# A nanobody against Trifolium SUMO, mutation by mutation

The starting design was a nanobody (VHH) modelled against the small ubiquitin-related modifier (SUMO) from Trifolium.

Target: MDIEDGDEIDAALYEHWRACINIDVKGQVGYEASYSFQRNRPLKKLMDEYCNQYNLDVSQVGFLFDGRLVQAEQTPHELGIEDGDEILAMLHLRRHV

Starting design: QVQLQESGGGSVQPGGSLTLSCAASGYTSSLIYTGWFRQAPGKENEGVAAISRRGGSTTYADSVKGRFTISRDNAKDTVYLRMNSLKPEDTAIYYCASLEPTGDEDVAPVYWGQGTQVTVSS

Folding the sequences together gives this model.
């Protein structure tokens, strides 16, 4: 049986998630989510997950922190994003070009 | 979508006890961590306790070890925080939160409750 029993959560795995920060992503009403995320990882993963969760095209969503566009390769550490901070998601309608 | 609702907060005297409940609804089968956090006035959020999906693994902040016990009843999709020997410094809004791992260790959606107030006054 290849499925790990979840009751004996690896202490290292737990400490991993405890070391992460919580980032809120705010779009228009109904498109809001919170994520646990590592300080030193590219925000591409967060952007992709947000867009996957809401079935959005990531190429049509702009992400802003402190009024500045967030680039996919940037990390929370590089941008000064701390626990509890908010990223604004600016959604684009595909029919408006 | 998952919703979490806290209950059980209130006012007690020092040395008293309270049990908080965090009831989950919606699509809950993928949640693997549920934790309690607290925010006292003028303080940052503090993680208090966490429990695995099946209840076999728990952890506590040093400040509550030996006084607080986290447990869960998966038939009711509910996580409990039994708080004994309460002190004035335990006064805070208590929030439950749960993680939905995506298979990617870099990012996990988090669901938060609305919070419940605990006041311990001398």
């Amino acid at each position: 049986m290849d499925i790990e029993d979840g009751d004996e959560i690896d202490a290292a795995l737990y400490e991993h998630w405890r070391a992460c920060i919580n980032i809120d992503v705010k779009g228009q009403v109904g498109y809001e989510a919170s994520y646990s995320f590592q300080r030193n990882r590219p925000l591409k993963k967060l952007m992709d997950e947000y867009c996957n969760q809401y079935n959005l095209d990531v190429s049509q969503v702009g992400f802003l922190f402190d009024g500045r566009l967030v680039q996919a390769e940037q990390t929370p550490h590089e941008l000064g994003i701390e626990d509890g901070d908010e990223i604004l998601a600016m959604l684009h309608l595909r029919r408006h070009v | 979508q998952v919703q979490l609702q806290e209950s059980g907060g209130g006012s007690v005297q020092p040395g008293g006890s309270l049990t908080l409940s965090c009831a989950a609804s919606g699509y809950t089968s993928s949640l693997i961590y549920t934790g309690w956090f607290r925010q006292a006035p003028g303080k940052e959020n503090e993680g208090v306790a966490a429990i695995s999906r099946r209840g076999g693994s728990t952890t506590y902040a040093d400040s509550v070890k030996g006084r607080f016990t986290i447990s869960r009843d998966n038939a009711k999709d509910t996580v409990y925080l039994r708080m004994n020997s309460l002190k004035p410094e335990d006064t805070a809004i208590y929030y439950c939160a749960s993680l939905e791992p995506t298979g990617d260790e870099d990012v996990a959606p988090v669901y938060w409750g609305q919070g419940t107030q605990v006041t311990v006054s001398s």

All structures and outcomes here come from computational predictions of the interface, and none was measured. Residues are numbered sequentially along each chain, without an antibody numbering scheme, and every mutation is in the binder.

The binder's CDR1 and CDR2 lay against the target's N-terminal helical stretch, around Ile9, Tyr14 and Trp17. In CDR3, Ala108 and Val110 made backbone hydrogen bonds with target strand residues Ser36 and Ser34. Val107 nestled among the target's Tyr35, Phe37, Lys45 and Glu49, while Asp104 and Asp106 formed salt bridges with target Lys45 and Arg41, respectively.

Each variant was made from, and compared with, the best design so far.

## Glycine in place of Ser52, aspartate in place of Glu105, threonine in place of Asp106

Computed binding went down sharply, and the variant could not be placed reliably. Asp106 had hydrogen-bonded to target Gln38 and paired with Arg41. Neutral threonine cannot form that salt bridge, a plausible cost, though the other mutations may have contributed.

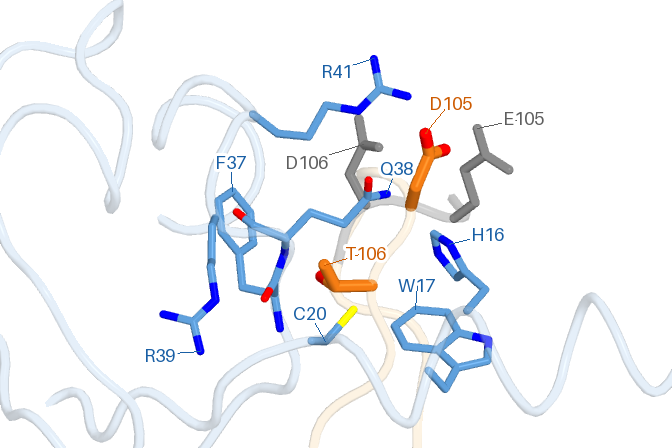
Thr106 and Asp105 near target His16, Gln38 and Arg41, with the variant laid onto the earlier pose (old side chains gray, new ones orange, target residues blue). These views use one predicted model apiece and draw its polar contacts as dashes; the text goes by what most predictions agree on, which may be fewer bonds.

## Tyrosine in place of Ile32 and Asp106, leucine in place of Glu105, serine in place of Pro109

This variant was predicted to bind far worse and had no dependable pose. It removed two acidic side chains from CDR3, including the partner of target Arg41, along with the proline that had rested on target Tyr35.

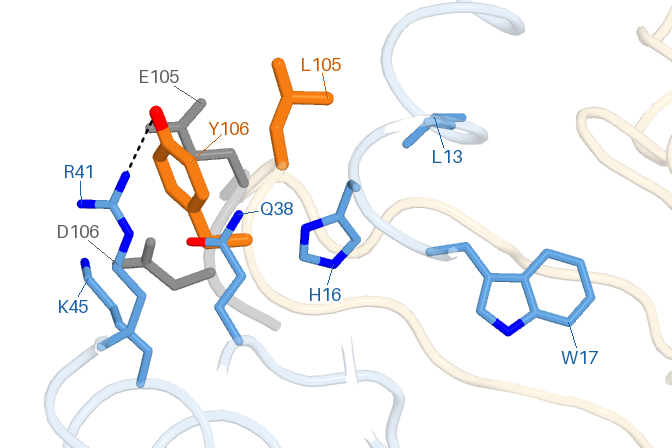
Tyr106 and Leu105 with target His16, Gln38, Arg41 and Lys45.

## Threonine in place of Ser52 and Ser57, phenylalanine in place of Asp104

The modelled interface deteriorated greatly, leaving the pose uncertain. Phenylalanine cannot replace Asp104's salt bridge to target Lys45. The branched threonines might also have crowded CDR2 near target Asp7 and Ile9.

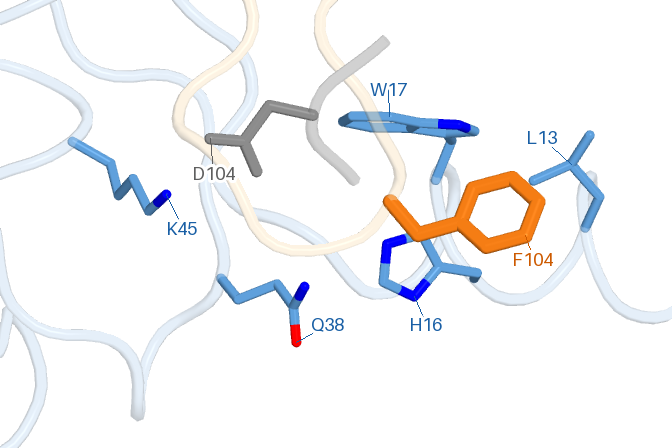
Phe104 near target His16, Gln38 and Lys45, with the variant laid onto the earlier pose.

## Glutamine in place of Arg54, glycine in place of Ser57, leucine in place of Val110

Computed binding went down, and no trustworthy pose emerged. Arg54 had lain against target Gly6 and Asp7, and Val110 against the strand from Ser34 to Ser36. Either fit could have been disturbed.

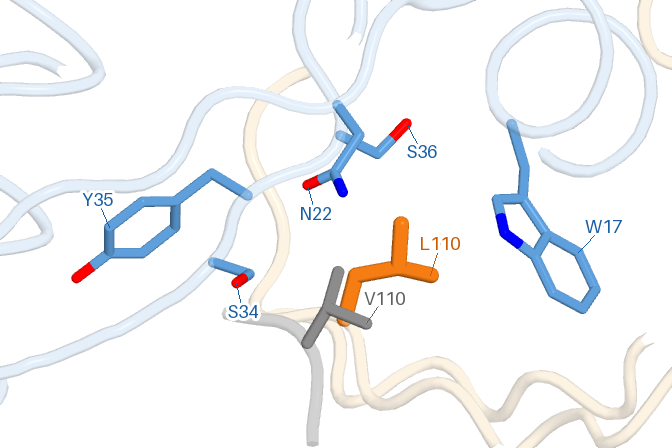
Leu110 beside target Ser34, Tyr35 and Ser36.

## Valine in place of Arg53

The variant was predicted to bind worse, and its placement was unclear. Arg53, in CDR2, had only grazed target Asp7, so the contacts do not explain the loss.

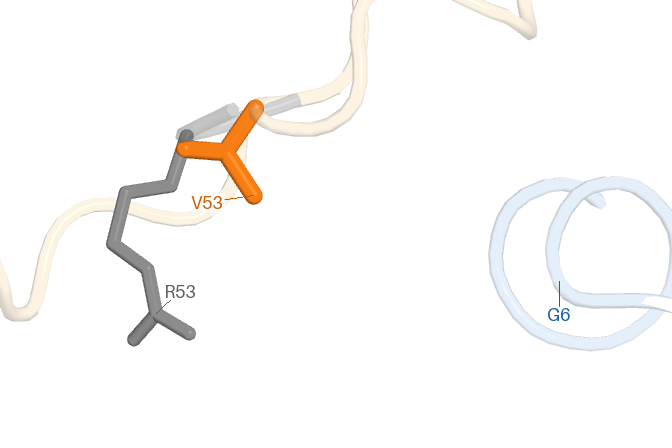
Val53 with target Gly6.

## Leucine in place of Ser52

Computed binding went up substantially, making this the best design so far. Serine had touched target Ile9, whereas leucine packed against Asp10, Ala11 and Tyr14, probably filling more space along the helix in this pose. Nearby, the binder's Arg54 gained a salt bridge to target Asp10 and Ser57 a hydrogen bond to Asp7, although Tyr33 lost contact with target Trp17.

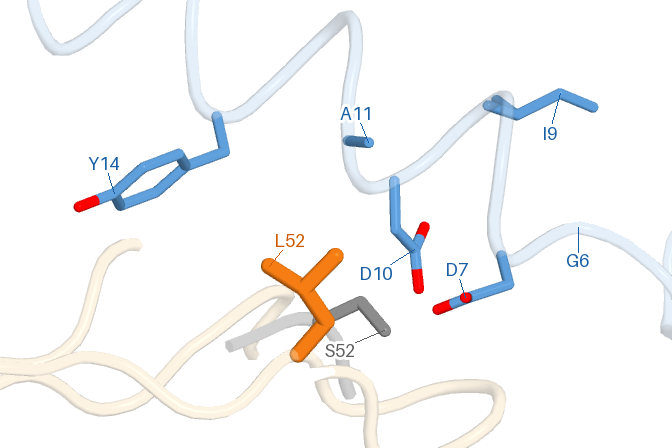
Leu52 with target Ile9, Asp10, Ala11 and Tyr14.

## Threonine in place of Gly55, tyrosine in place of Leu99, serine in place of Gly103, arginine in place of Pro109

The modelled interface improved, and all four mutations were carried forward. The pose shifted. Tyr99 traded leucine's contact with target Trp17 for packing on Ser36 and a hydrogen bond to Asn22. Ser103 hydrogen-bonded to target Glu49, where glycine had made no lasting contact. Arg109 kept proline's contact with target Tyr35 and also reached Ala33 and Gln53. Thr55 had no consistent partner, suggesting that the gain came from CDR3, though no mutation was isolated.

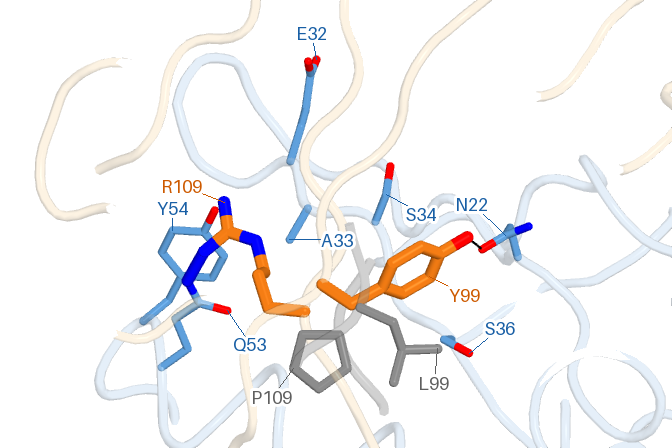
Arg109 and Tyr99 with target Asn22, Ala33, Ser36 and Gln53.

## Phenylalanine in place of Ser57, serine in place of Thr59, tyrosine in place of Ser103

Computed binding went down as the pose moved. Phe57 lost serine's contact with target Asp10. Thr59 had touched target Leu13, Tyr14 and Trp17, but the smaller serine reached only Tyr14. Tyr103 merely brushed target Glu49 and Asn52, without the hydrogen bond. All three positions thus lost contact.

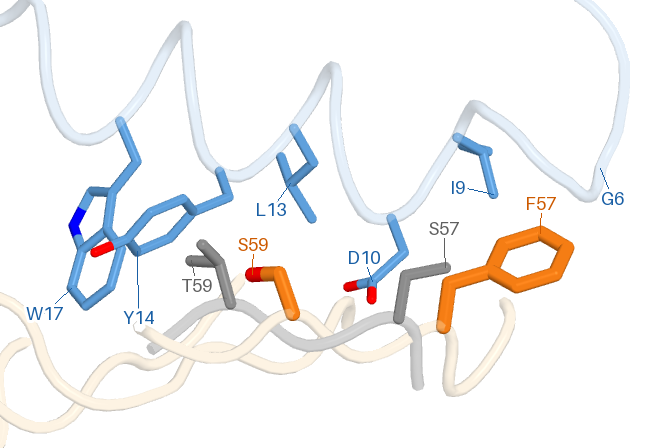
Ser59 and Phe57 with target Asp10, Leu13, Tyr14 and Trp17.

## Histidine in place of Arg109

This variant was predicted to bind worse. Histidine stayed on target Tyr35 and hydrogen-bonded to Glu49 and Gln53, but gave up arginine's packing on Ala33 and Gln53. The binder's Ser103 lost its bond to target Glu49, and Ser57 its contact with Asp10. Arginine's reach, and perhaps its charge, apparently mattered more than the new hydrogen bonds.

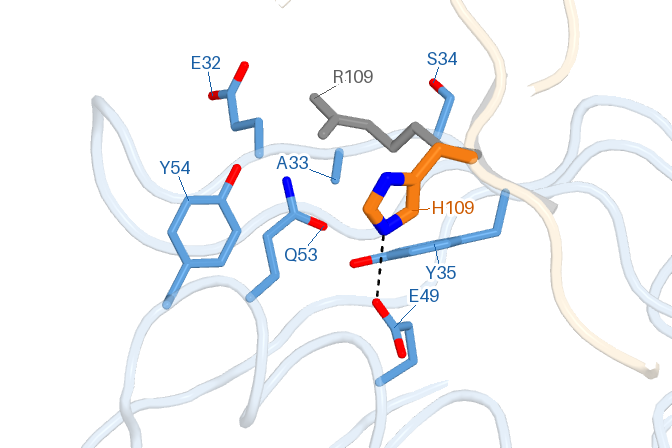
His109 with target Ala33, Tyr35, Glu49 and Gln53.

## Leucine in place of Tyr33, glutamate in place of Tyr99, serine in place of Asp106, phenylalanine in place of Val110

The modelled interface deteriorated severely, and no reliable pose was found. Asp106 had by now been bridging both target Arg41 and Lys45, which serine cannot do. Phenylalanine may also have been too bulky against the target strand. The separate effects could not be resolved.

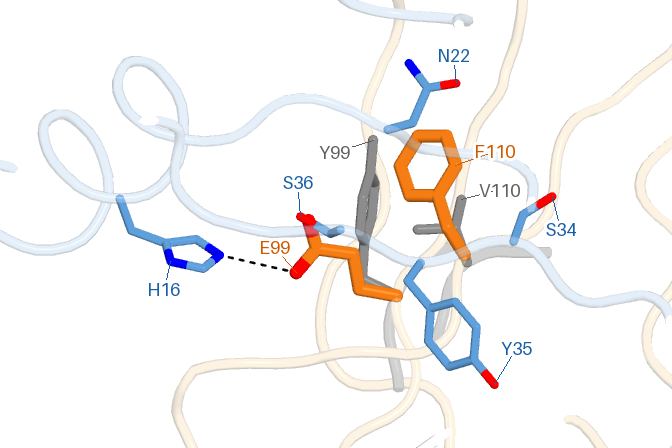
Phe110 and Glu99 with target Asn22, Ser34, Tyr35 and Ser36.

## Phenylalanine in place of Tyr33, glutamate in place of Tyr99, threonine in place of Asp104, tyrosine in place of Asp106

Computed binding went down. Phe33 extended its packing from target His16 to Leu13 and Trp17, while Glu99 and Thr104 hydrogen-bonded to target Ser36 and Glu49, respectively. However, both aspartates' salt bridges to the target's Arg41 and Lys45 patch disappeared, which probably outweighed those additions.

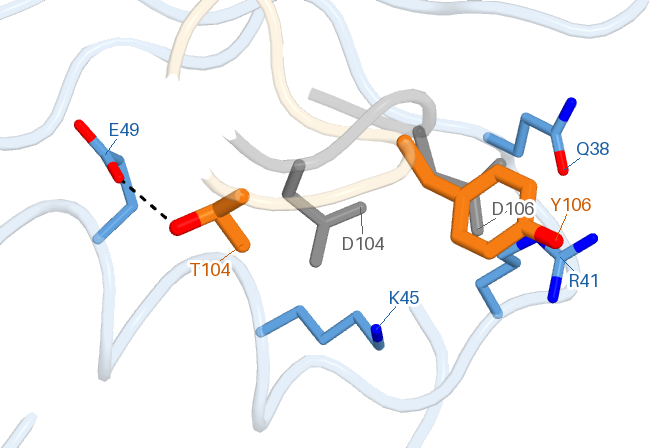
Tyr106 and Thr104 with target Arg41, Lys45 and Glu49.

## Leucine in place of Tyr33, serine in place of Leu52, valine in place of Ala108

The variant was predicted to bind far better and became the best design so far. In a shifted pose, Leu33 packed against target Leu13, Tyr14 and Trp17, where tyrosine had touched His16. Val108 kept the backbone bond to target Ser36 and added packing on Leu13 and His16. Both mutations put aliphatic side chains against a largely hydrophobic helix face, although Tyr99 lost its bond to target Asn22.

The restored Ser52 exchanged leucine's contact with target Leu13 for hydrogen bonds to Asp10 and Tyr14. Since leucine had helped earlier, the preference at this position may depend on the pose. No single mutation could be credited.

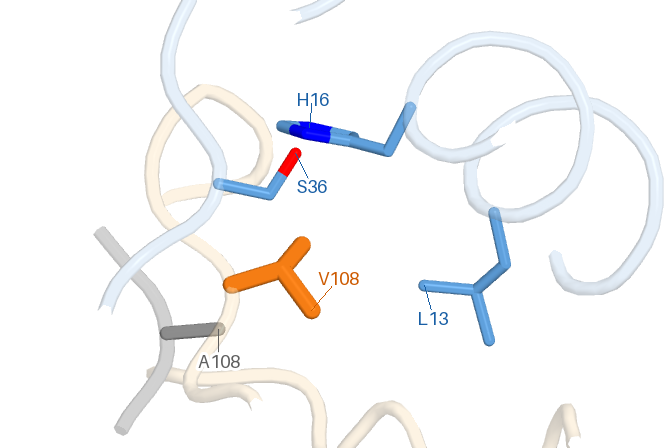
Val108 with target Leu13, His16 and Ser36.

## Histidine in place of Ser103, tyrosine in place of Asp106, glycine in place of Arg109

Computed binding went down steeply. His103 bonded to target Asn52 instead of Glu49. Tyr106 still touched target Arg41 but formed neither salt bridge, and Gly109 retained almost none of arginine's packing. CDR3 seemed to have loosened at several points at once.

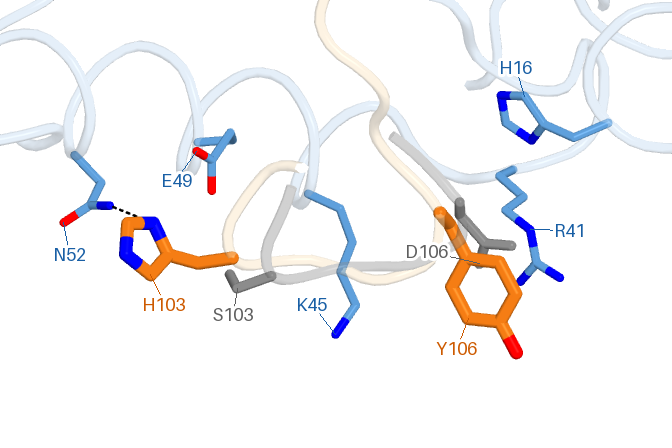
Tyr106 and His103 with target Arg41, Lys45, Glu49 and Asn52.

## Glutamate in place of Arg54, aspartate in place of Ser57, phenylalanine in place of Tyr99, isoleucine in place of Asp106

The modelled interface deteriorated greatly, and the pose changed. Glu54 lost arginine's salt bridge to target Asp10, and Asp57 lost serine's hydrogen bonds to Asp10 and Tyr14. This acidic part of the target likely repelled the new carboxylates. Phe99 moved from target His16 and Trp17 to Ser36. Ile106 still packed on target Arg41 and Lys45, but without pairing charges.

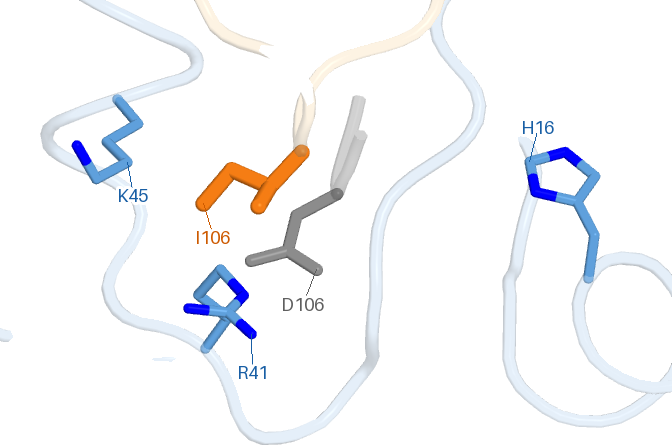
Ile106 with target His16, Arg41 and Lys45.

## Aspartate in place of Gly35, proline in place of Ser57, glycine in place of Asp106

This variant was predicted to bind much worse. Asp35, in CDR1, gained packing and a hydrogen bond with target Trp17. But proline, which has neither a hydroxyl nor a backbone NH, lost Ser57's hydrogen bonds, and Gly106 lost both salt bridges. The binder's Leu33 and Ala50 also came away from target Tyr14.

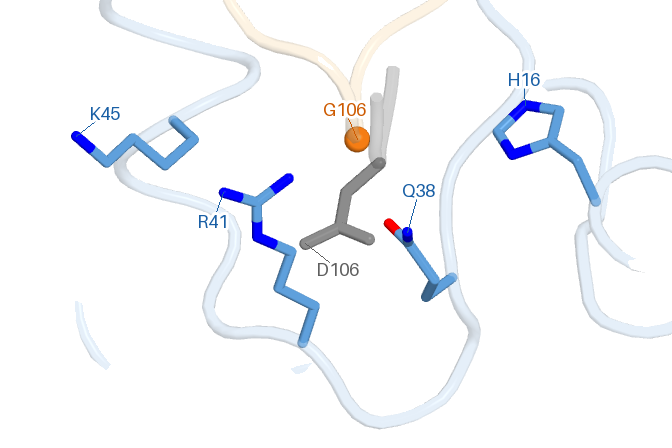
Gly106 with target His16, Arg41 and Lys45.

## Alanine in place of Ile32

Computed binding stayed about level, and Ile32 was kept. Alanine scarcely reached target Leu13, on which isoleucine had packed, and Leu33 lost contact with target Trp17. The binder's Arg109 gained hydrogen bonds to target Tyr54 and the Glu32 backbone. Either these compensated or the lost packing mattered little.

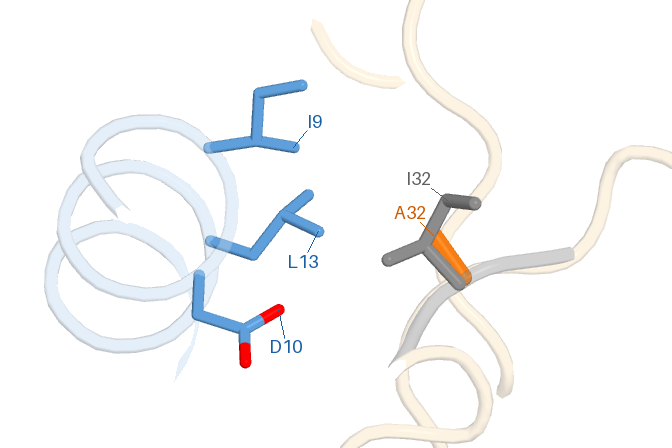
Ala32 with target Ile9, Asp10 and Leu13.

## Arginine in place of Pro101, glutamine in place of Val107, isoleucine in place of Val108

The modelled interface deteriorated sharply, with no credible pose. Val107 had filled a pocket lined by target Tyr35, Phe37, Lys45, Leu46 and Glu49, probably a poor home for a polar amide. Pro101 and Val108 had both touched target Leu13, where larger replacements may not have fitted.

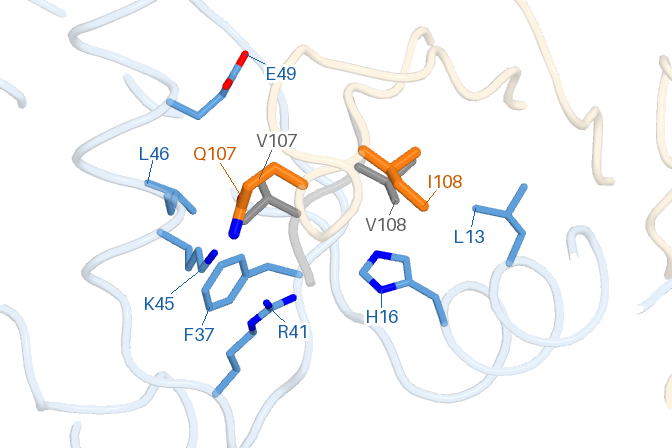
Gln107 and Ile108 with target Leu13, His16, Phe37 and Leu46.

## Methionine in place of Leu33, threonine in place of Asp104, aspartate in place of Arg109

Computed binding went down heavily, and the pose was unresolved. Threonine removed the charge that paired with target Lys45, and aspartate put a short acidic side chain where arginine had spanned target Ala33, Tyr35 and Gln53. Methionine's effect on the helix packing was unknown.

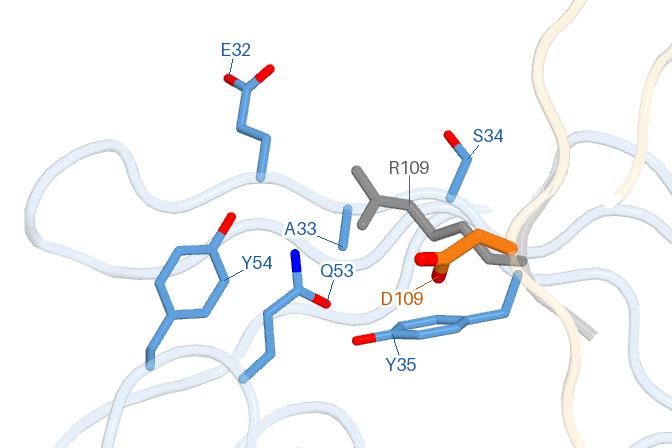
Asp109 with target Glu32, Ala33, Tyr35 and Gln53.

## The final design

The best design overall was the variant that introduced Leu33 and Val108 and restored Ser52. It also carried Thr55, Tyr99, Ser103 and Arg109. Its interface was modelled with confidence, and it was predicted to bind far better than the starting design.

Final design: QVQLQESGGGSVQPGGSLTLSCAASGYTSSLILTGWFRQAPGKENEGVAAISRRTGSTTYADSVKGRFTISRDNAKDTVYLRMNSLKPEDTAIYYCASYEPTSDEDVVRVYWGQGTQVTVSS

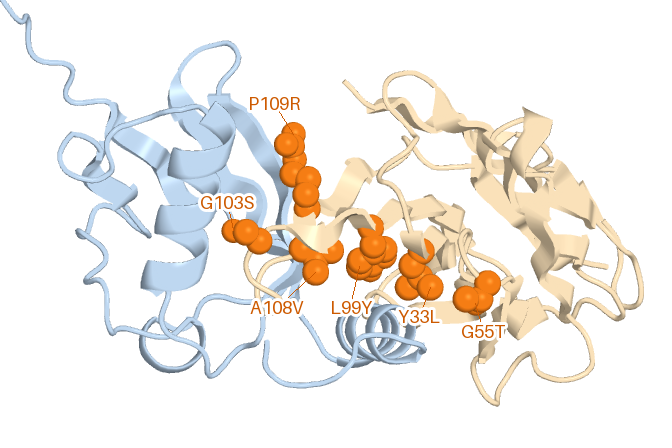
The final complex, with the target pale blue, the binder pale orange and side chains that differ from the start as orange spheres.

## What this target wants

The predictions favor a CDR3 that pairs with the target's Ser34 to Ser36 strand through the backbones of residues 108 and 110, with a small hydrophobic side chain, Val107, in the adjoining pocket. They favor acidic Asp104 and Asp106 facing target Lys45 and Arg41, a small hydrogen-bonding Ser103 at target Glu49, and the long Arg109 across target Tyr35. Of these, only position 109 was tested alone.

Along the target's Leu13 to Trp17 helix face, they favor hydrophobic packing from Leu33, Tyr99 and Val108. Near target Asp10, the final pose suits Arg54 and the hydroxyls of Ser52, Thr55 and Ser57, though leucine served better at position 52 earlier. Position 32 tolerated alanine.

The predictions argue against neutralizing either CDR3 aspartate, adding acid near target Asp10, shortening Arg109 or making Val107 polar. Most of these warnings rest on combined mutations, with the most consistent pattern at Asp106: every variant that replaced it was predicted to bind worse.